# Side-chain substitutions in a minibinder against a HEAT repeat protein

The target is a HEAT repeat-containing protein from Psychrobacillus, or possibly one domain of it.

Target sequence: MGNNTIKTELPENYEELKKAANRTASWKSRYDAVVELGKYNHSQVKDILRTRLANDPVYKVQEAAFQSLLDFGEEAQLPKRKKFELVKGANKVFVRVKKSLPKDHTFEEFLTKLKRMRIDVYDTYEGDKGDEFKTWLENEWSNLK

Starting minibinder, 63 residues: QLPYYSASEYLERAKYYESKGASAEDIEIVLDMIYEYEDSGDKDPRLAGAIDELLEQIEEAVQ

Backbone model:
């Protein structure tokens, strides 16, 4: 495959990419940073990619890190995608958010408050569910006690 | 290797920003997260990341 554009030096914006690759608030920022870092076969870049591959809660980010390491010719294993309990205790988080709001709050108010109270949970499910996130979350919200 | 602070370090930052006029709602939210993080023994990196993100937003708001 034509990966003739892979360089071996650190990118000029390495510190920006490193920060973006570790941004809890945005799986898209982590994803985009991982893809860009995949153009630079440098030991410091590979360290970041291995961390995202092993530990990122969003499978799409893990997949991007995996592909970049393969493109470098590195040995890597893509972890199994979690199907259950993507975030341990997520239901308790949703209940806490609901209880922090007026009894007659809307789903949009719940969504906004969840993002403020637990951006990590919000980000993880947004990245996992993609376009289905809001529909899935509204269903969870409607079933909260 | 560990980019996250202890719960007590986060608490000190939150109290500092409170003294600088941070909104009461923001402080309440971040304190709830910090106490939950403390209950985990300062070992929940996802929660620490969420605390970091909110504290950064609070810091910018009080500057």
């Amino acid at each position: 495959m034509g990966n003739n554009t892979i360089k071996t030096e650190l990118p000029e914006n390495y510190e920006e990419l490193k920060k973006a690759a570790n941004r809890t608030a945005s799986w898209k920022s982590r994803y985009d940073a991982v893809v860009e870092l995949g153009k630079y076969n440098h030991s410091q870049v590979k360290d970041i990619l291995r961390t995202r591959l092993a530990n990122d809660p969003v499978y799409k980010v893990q997949e991007a890190a995996f592909q970049s390491l393969l493109d470098f010719g590195e040995e890597a294993q893509l972890p199994k995608r979690k199907k259950f309990e993507l975030v341990k205790g997520a239901n308790k988080v949703f209940v806490r958010v609901k209880k922090s709001l007026p009894k007659d709050h809307t789903f949009e108010e719940f969504l906004t408050k969840l993002k403020r109270m637990r951006i990590d949970v919000y980000d993880t499910y947004e990245g996992d569910k993609g376009d289905e996130f809001k529909t899935w979350l509204e269903n969870e919200w409607s079933n909260l006690k | 290797q560990l980019p996250y602070y202890s719960a007590s370090e986060y608490l000190e930052r939150a109290k500092y920003y409170e003294s600088k006029g941070a909104s009461a709602e923001d402080i309440e939210i971040v304190l709830d997260m910090i106490y939950e993080y403390e209950d985990s023994g300062d070992k929940d990196p996802r929660l620490a990341g969420a605390i970091d993100e909110l504290l950064e937003q609070i810091e910018e708001a009080v500057q």

The binder faces the site with its second and third helices. Helix 2 meets the target's Arg96, Arg116, Met117 and Arg118, while helix 3 lies against a surface that includes Arg23, Ala25, Pro57 and Asp120.

All structures and binding outcomes here are predictions, with no experimental measurements behind them. Each variant is made from, and compared with, the best design so far, called the template. Substitutions always refer to the binder.

## L47D

Predicted affinity falls sharply. The binder's Leu47 rests against target Arg118, and with aspartate there the complex cannot be modelled reliably. Although an acid could pair with arginine, this position probably needs nonpolar surface.

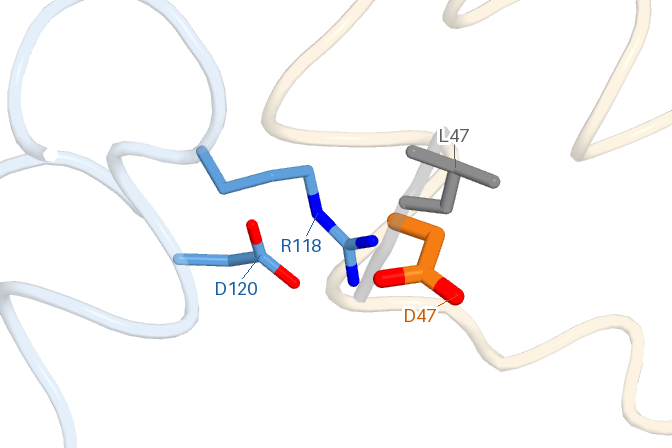
L47D laid onto the template's pose near target Arg118 and Asp120, with the old side chain gray, the new one orange and target residues blue. Here and below, any dashes link polar atoms that lie close in one sampled model; a bond that most other predictions lack is treated as absent in the text.

## A50M

This substitution is expected to hurt badly. The binder's Ala50 sits against target Asp120, and the methionine variant finds no convincing placement, suggesting little room for a long side chain.

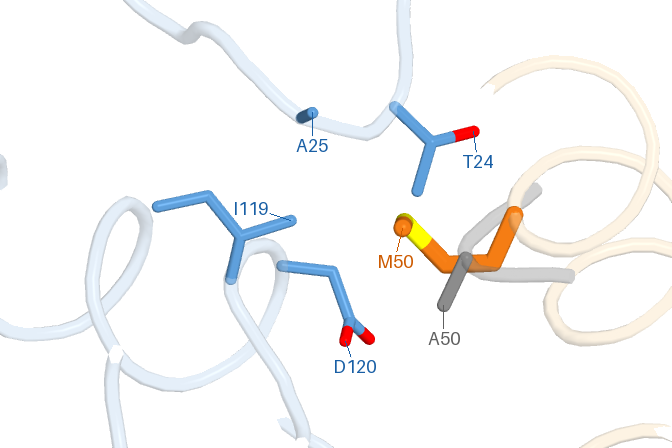
A50M beside target Thr24, Ala25, Ile119 and Asp120.

## Q1Y/E36Q

Predicted affinity rises, and this variant becomes the template. The binder's Glu36 forms salt bridges with target Arg96 and Arg118, whereas Gln36 simply lies against Arg96. Binder Tyr1 grazes target Thr51, where Gln1 had no lasting partner. Nearby, binder Ile29 gains target Lys113, and binder Met33 shifts from target Arg118 to Met117. This comparison alone cannot credit either substitution.

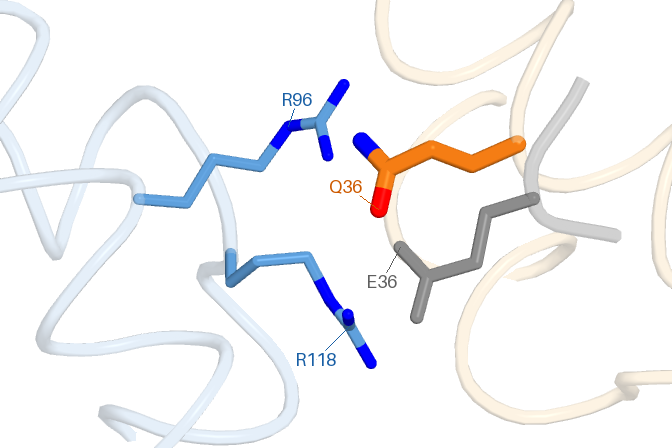
E36Q with target Arg96 and Arg118.

## Q36Y/R46Y

Together, these are expected to hurt. The binder's Tyr36 still touches target Arg96. Binder Tyr46 stays against target Asp120 but trades arginine's contact with Val87 and hydrogen bond to Thr124 for contacts with Thr24 and Pro57. Losing a positive charge near Asp120 may matter, though either tyrosine could be responsible.

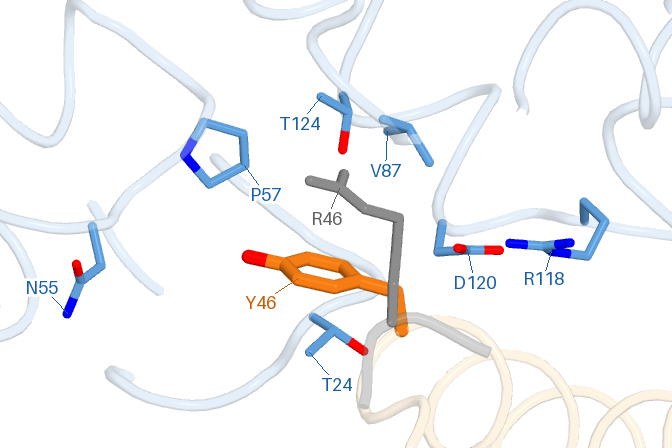
R46Y among target residues including Thr24, Pro57, Val87, Asp120 and Thr124.

## D26Q

A large fall in predicted affinity follows. The binder's Asp26 forms a salt bridge with target Arg116, which neutral glutamine cannot reproduce, and no dependable bound arrangement emerges. The charge pair probably helps anchor helix 2.

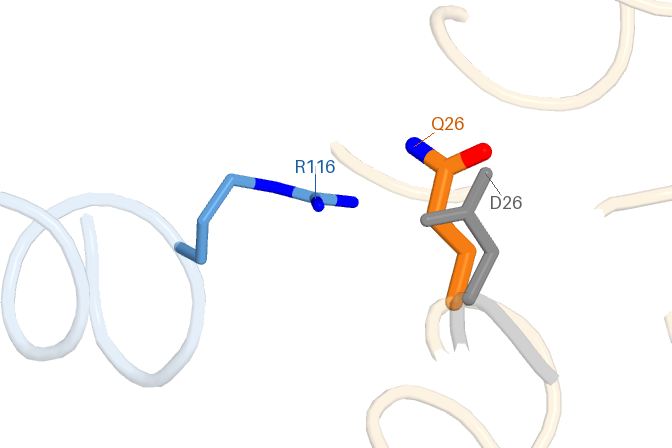
D26Q laid onto the template's pose beside target Arg116.

## Y35E

The change is expected to help and is carried forward. The binder's Tyr35 has no stable partner, but Glu35 forms a salt bridge with target Arg96, a likely source of the gain. Binder Gln36 also acquires a hydrogen bond to target Arg118, while binder Glu53 loses touch with target Ile119.

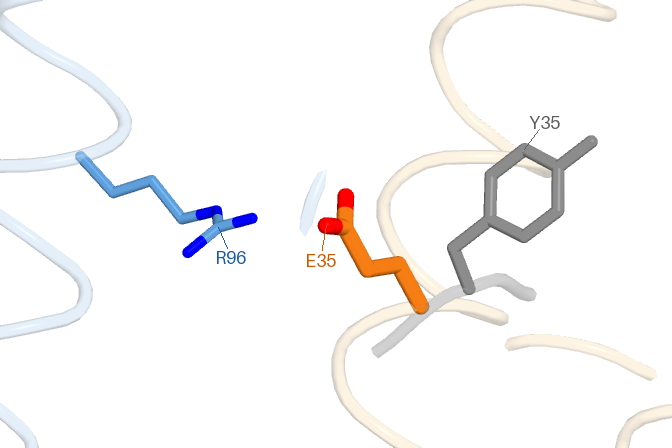
Y35E with target Arg96.

## E35I

Predicted affinity falls. The binder's Ile35 makes no lasting contact, so the bridge to target Arg96 disappears, as does the hydrogen bond from binder Gln36 to target Arg118. Glutamate outperforms both tyrosine and isoleucine, which points to charge as the useful property.

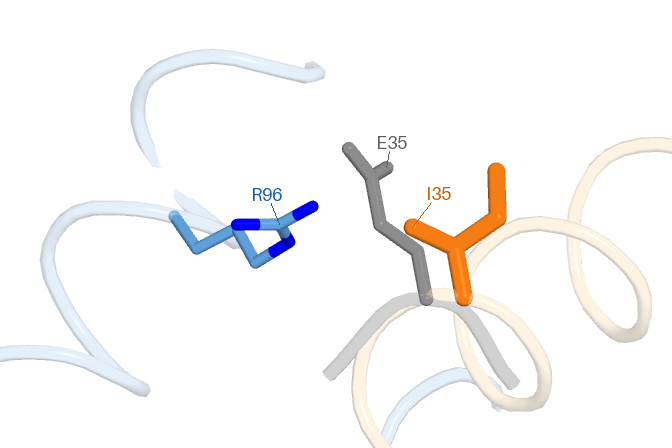
E35I with target Arg96.

## Q36E

Restoring the starting residue is expected to hurt greatly. The binder's Glu36 again bridges target Arg96 and Arg118, but binder Asp32 and Glu35 both lose their bridges to Arg96. Binder Met33 moves from target Met117 back to Arg118, and binder Glu25 pairs with target Lys113.

Three neighboring acids may be competing for one arginine, so new salt bridges can come at the expense of existing ones. This single substitution supports glutamine at position 36, at least in the present template.

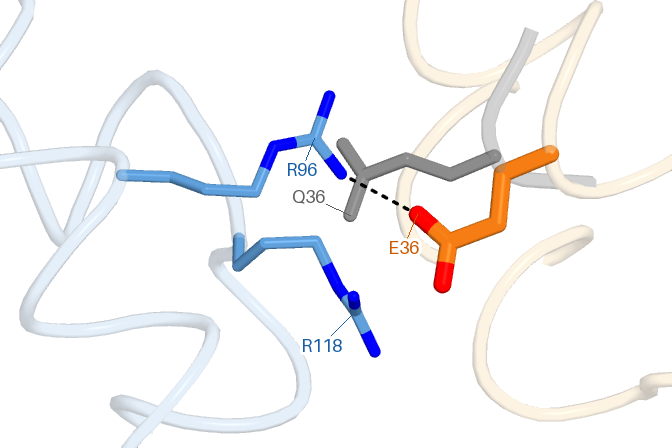
Q36E with target Arg96 and Arg118.

## L47M

Predicted affinity is essentially unchanged, and the template keeps leucine. The binder's Met47 only brushes target Arg118 and Asp120, while binder Met33 gains contact with Arg118, perhaps making up for leucine's closer fit. Tolerating methionine but not aspartate is consistent with a nonpolar preference.

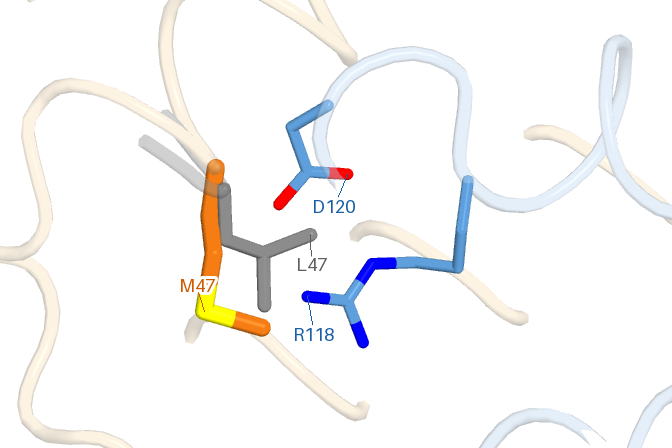
L47M with target Arg118 and Asp120.

## D32E

Here predicted affinity falls steeply. Both acids at binder position 32 pair with target Arg96, but with glutamate the bridge from binder Glu35 is lost. The extra methylene may disturb the geometry that lets two acids share the arginine.

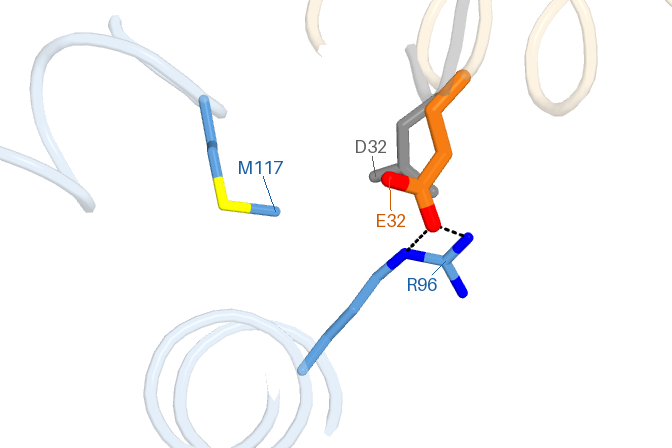
D32E with target Arg96 and Met117.

## D26R

Reversing this charge is expected to hurt. The binder's Arg26 loses the bridge to target Arg116 and finds no replacement. Binder Ile29 also parts from target Lys113 and Met117, and binder Arg46 from target Asp120. Binder Glu25 takes over the pairing with Arg116, which may explain why the penalty is milder than for D26Q.

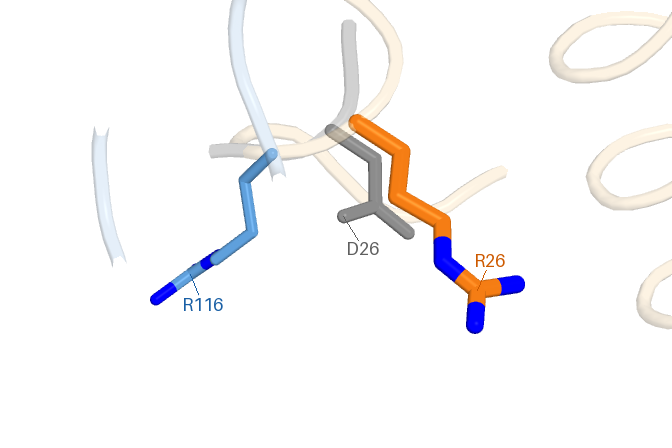
D26R with target Arg116.

## M33F

Predicted affinity falls far below the template's. The binder's Met33 lies against target Met117, whereas phenylalanine yields no trustworthy model of the complex. A rigid ring probably cannot fit where the flexible chain does.

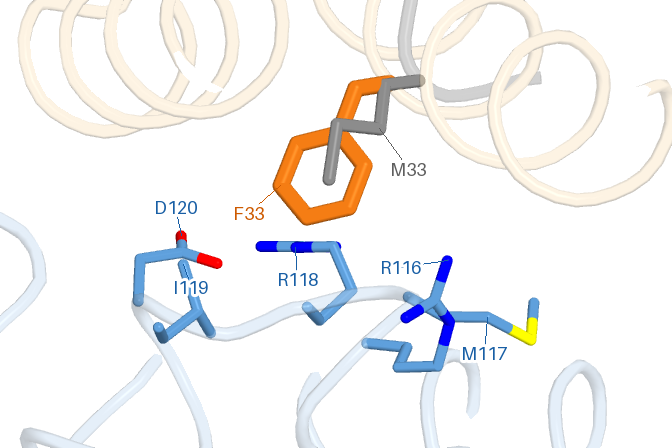
M33F beside target Arg116, Met117, Arg118, Ile119 and Asp120.

## Q57E

Predicted affinity rises substantially, giving a new template. The binder's Gln57 has no consistent contact, and Glu57 only just reaches target Arg23. Elsewhere, binder Asp44 gains a salt bridge with target Arg118 while approaching the like-charged Asp120, and binder Glu53 gains a hydrogen bond to target Thr24. Binder Ile29, Arg46 and Glu53 stop packing against target Lys113, Asp120 and Ala25, respectively.

Attraction to Arg23 may help settle helix 3, but so light a contact does not itself explain the size of the gain.

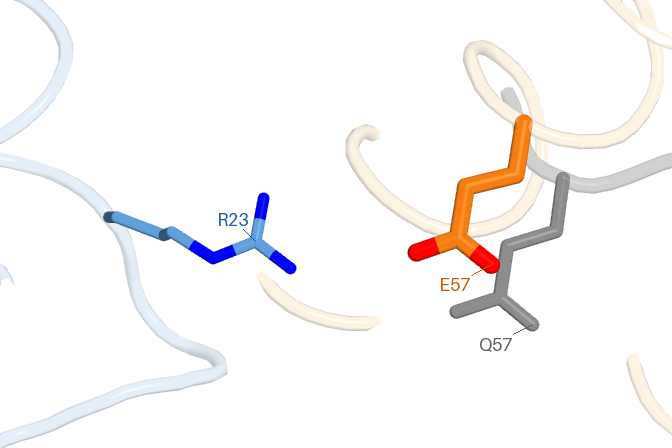
Q57E with target Arg23.

## E56F

Phenylalanine here is expected to hurt severely. The binder's Glu56 forms a salt bridge with target Lys19, while Phe56 has no steady partner. Binder Glu35 also loses its bridge to target Arg96, and binder Gln36 and Asp44 lose their polar links to target Arg118. Binder Arg46 and Glu53 recover some packing, evidently too little to compensate. The Lys19 pair may help position the whole binder.

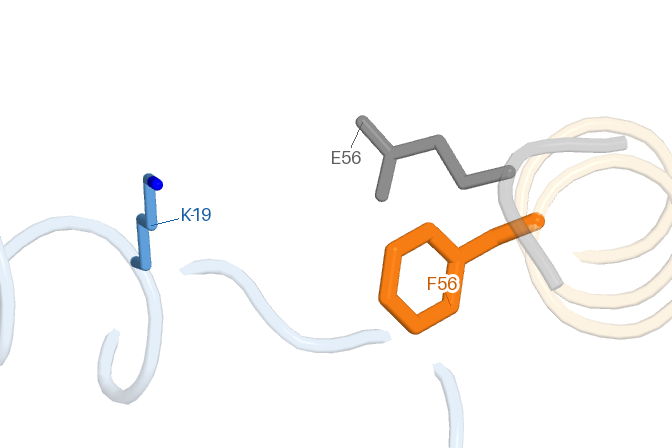
E56F with target Lys19.

## R46D

Predicted affinity falls markedly. In this template, binder Arg46 hydrogen-bonds to the backbone of target Asn55 and leans on Pro57. The aspartate variant cannot be placed with confidence. A short acid probably cannot replace those contacts and may be repelled by target Asp56 and Asp120.

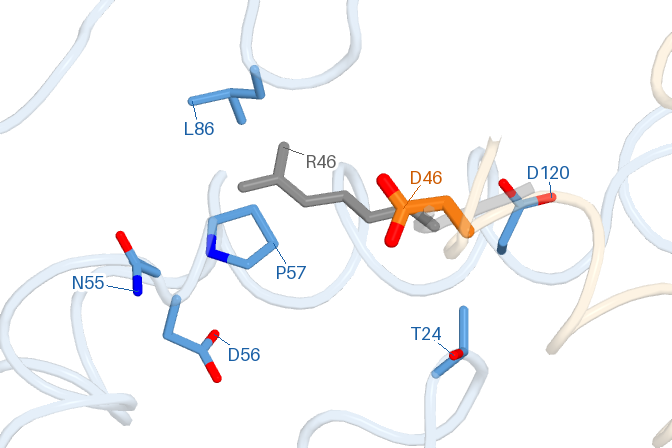
R46D among target residues including Asn55, Asp56, Pro57 and Asp120.

## I29D/A50N

This pair is expected to hurt considerably. The binder's Ile29 covers target Arg116 and Met117, and its Ala50 meets target Asp120, but the variant has no reliable bound structure. Putting charge into a nonpolar contact and enlarging a small residue are both plausible causes, and they cannot be separated here.

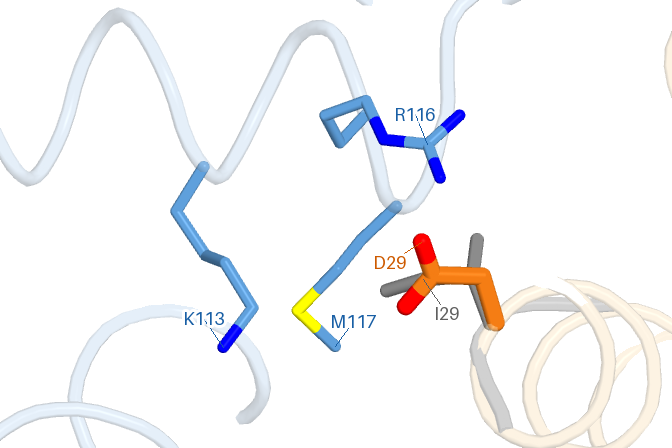
I29D laid onto the template's pose near target Lys113, Arg116 and Met117.

## The best design: Q1Y/Y35E/E36Q/Q57E

Final sequence: YLPYYSASEYLERAKYYESKGASAEDIEIVLDMIEQYEDSGDKDPRLAGAIDELLEEIEEAVQ

This design has a confidently modelled interface, and its predicted affinity is far above that of the start.

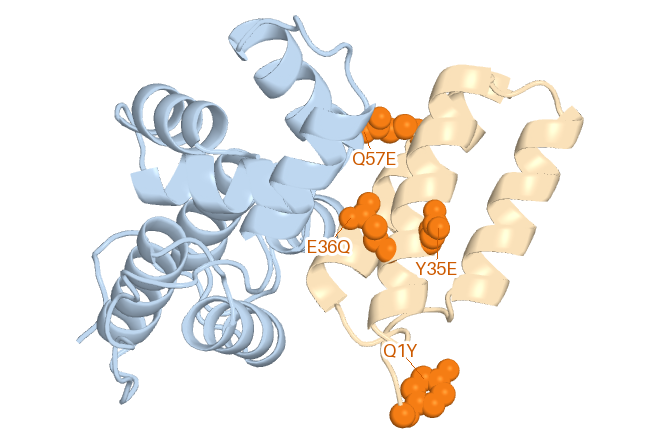
The final complex, with the target pale blue, the binder pale orange and side chains that differ from the start as orange spheres.

## What this target wants from a binder

The predictions favor well-placed acids facing the target's basic residues: binder Asp26 for Arg116, Asp32 and Glu35 for Arg96, Glu56 for Lys19, and Glu57 near Arg23. Length and spacing appear to matter, since binder position 32 prefers aspartate to glutamate and position 36 prefers neutral glutamine to another acid. Binder Asp44 and Glu53 add polar contacts, though no variant tests them directly.

Between these charges, the models favor nonpolar binder side chains: flexible Met33 against target Met117, leucine or methionine at position 47 near target Arg118, and small Ala50 against target Asp120. Binder Ile29 probably belongs with them, but it is never changed alone. At binder position 46, arginine is preferred beside the target's Asn55 and Pro57.

The predictions argue against extra bulk at binder positions 33 and 50, aspartate at 46 or 47, removing the acids at 26, 35 or 56, and crowding a third acid around target Arg96.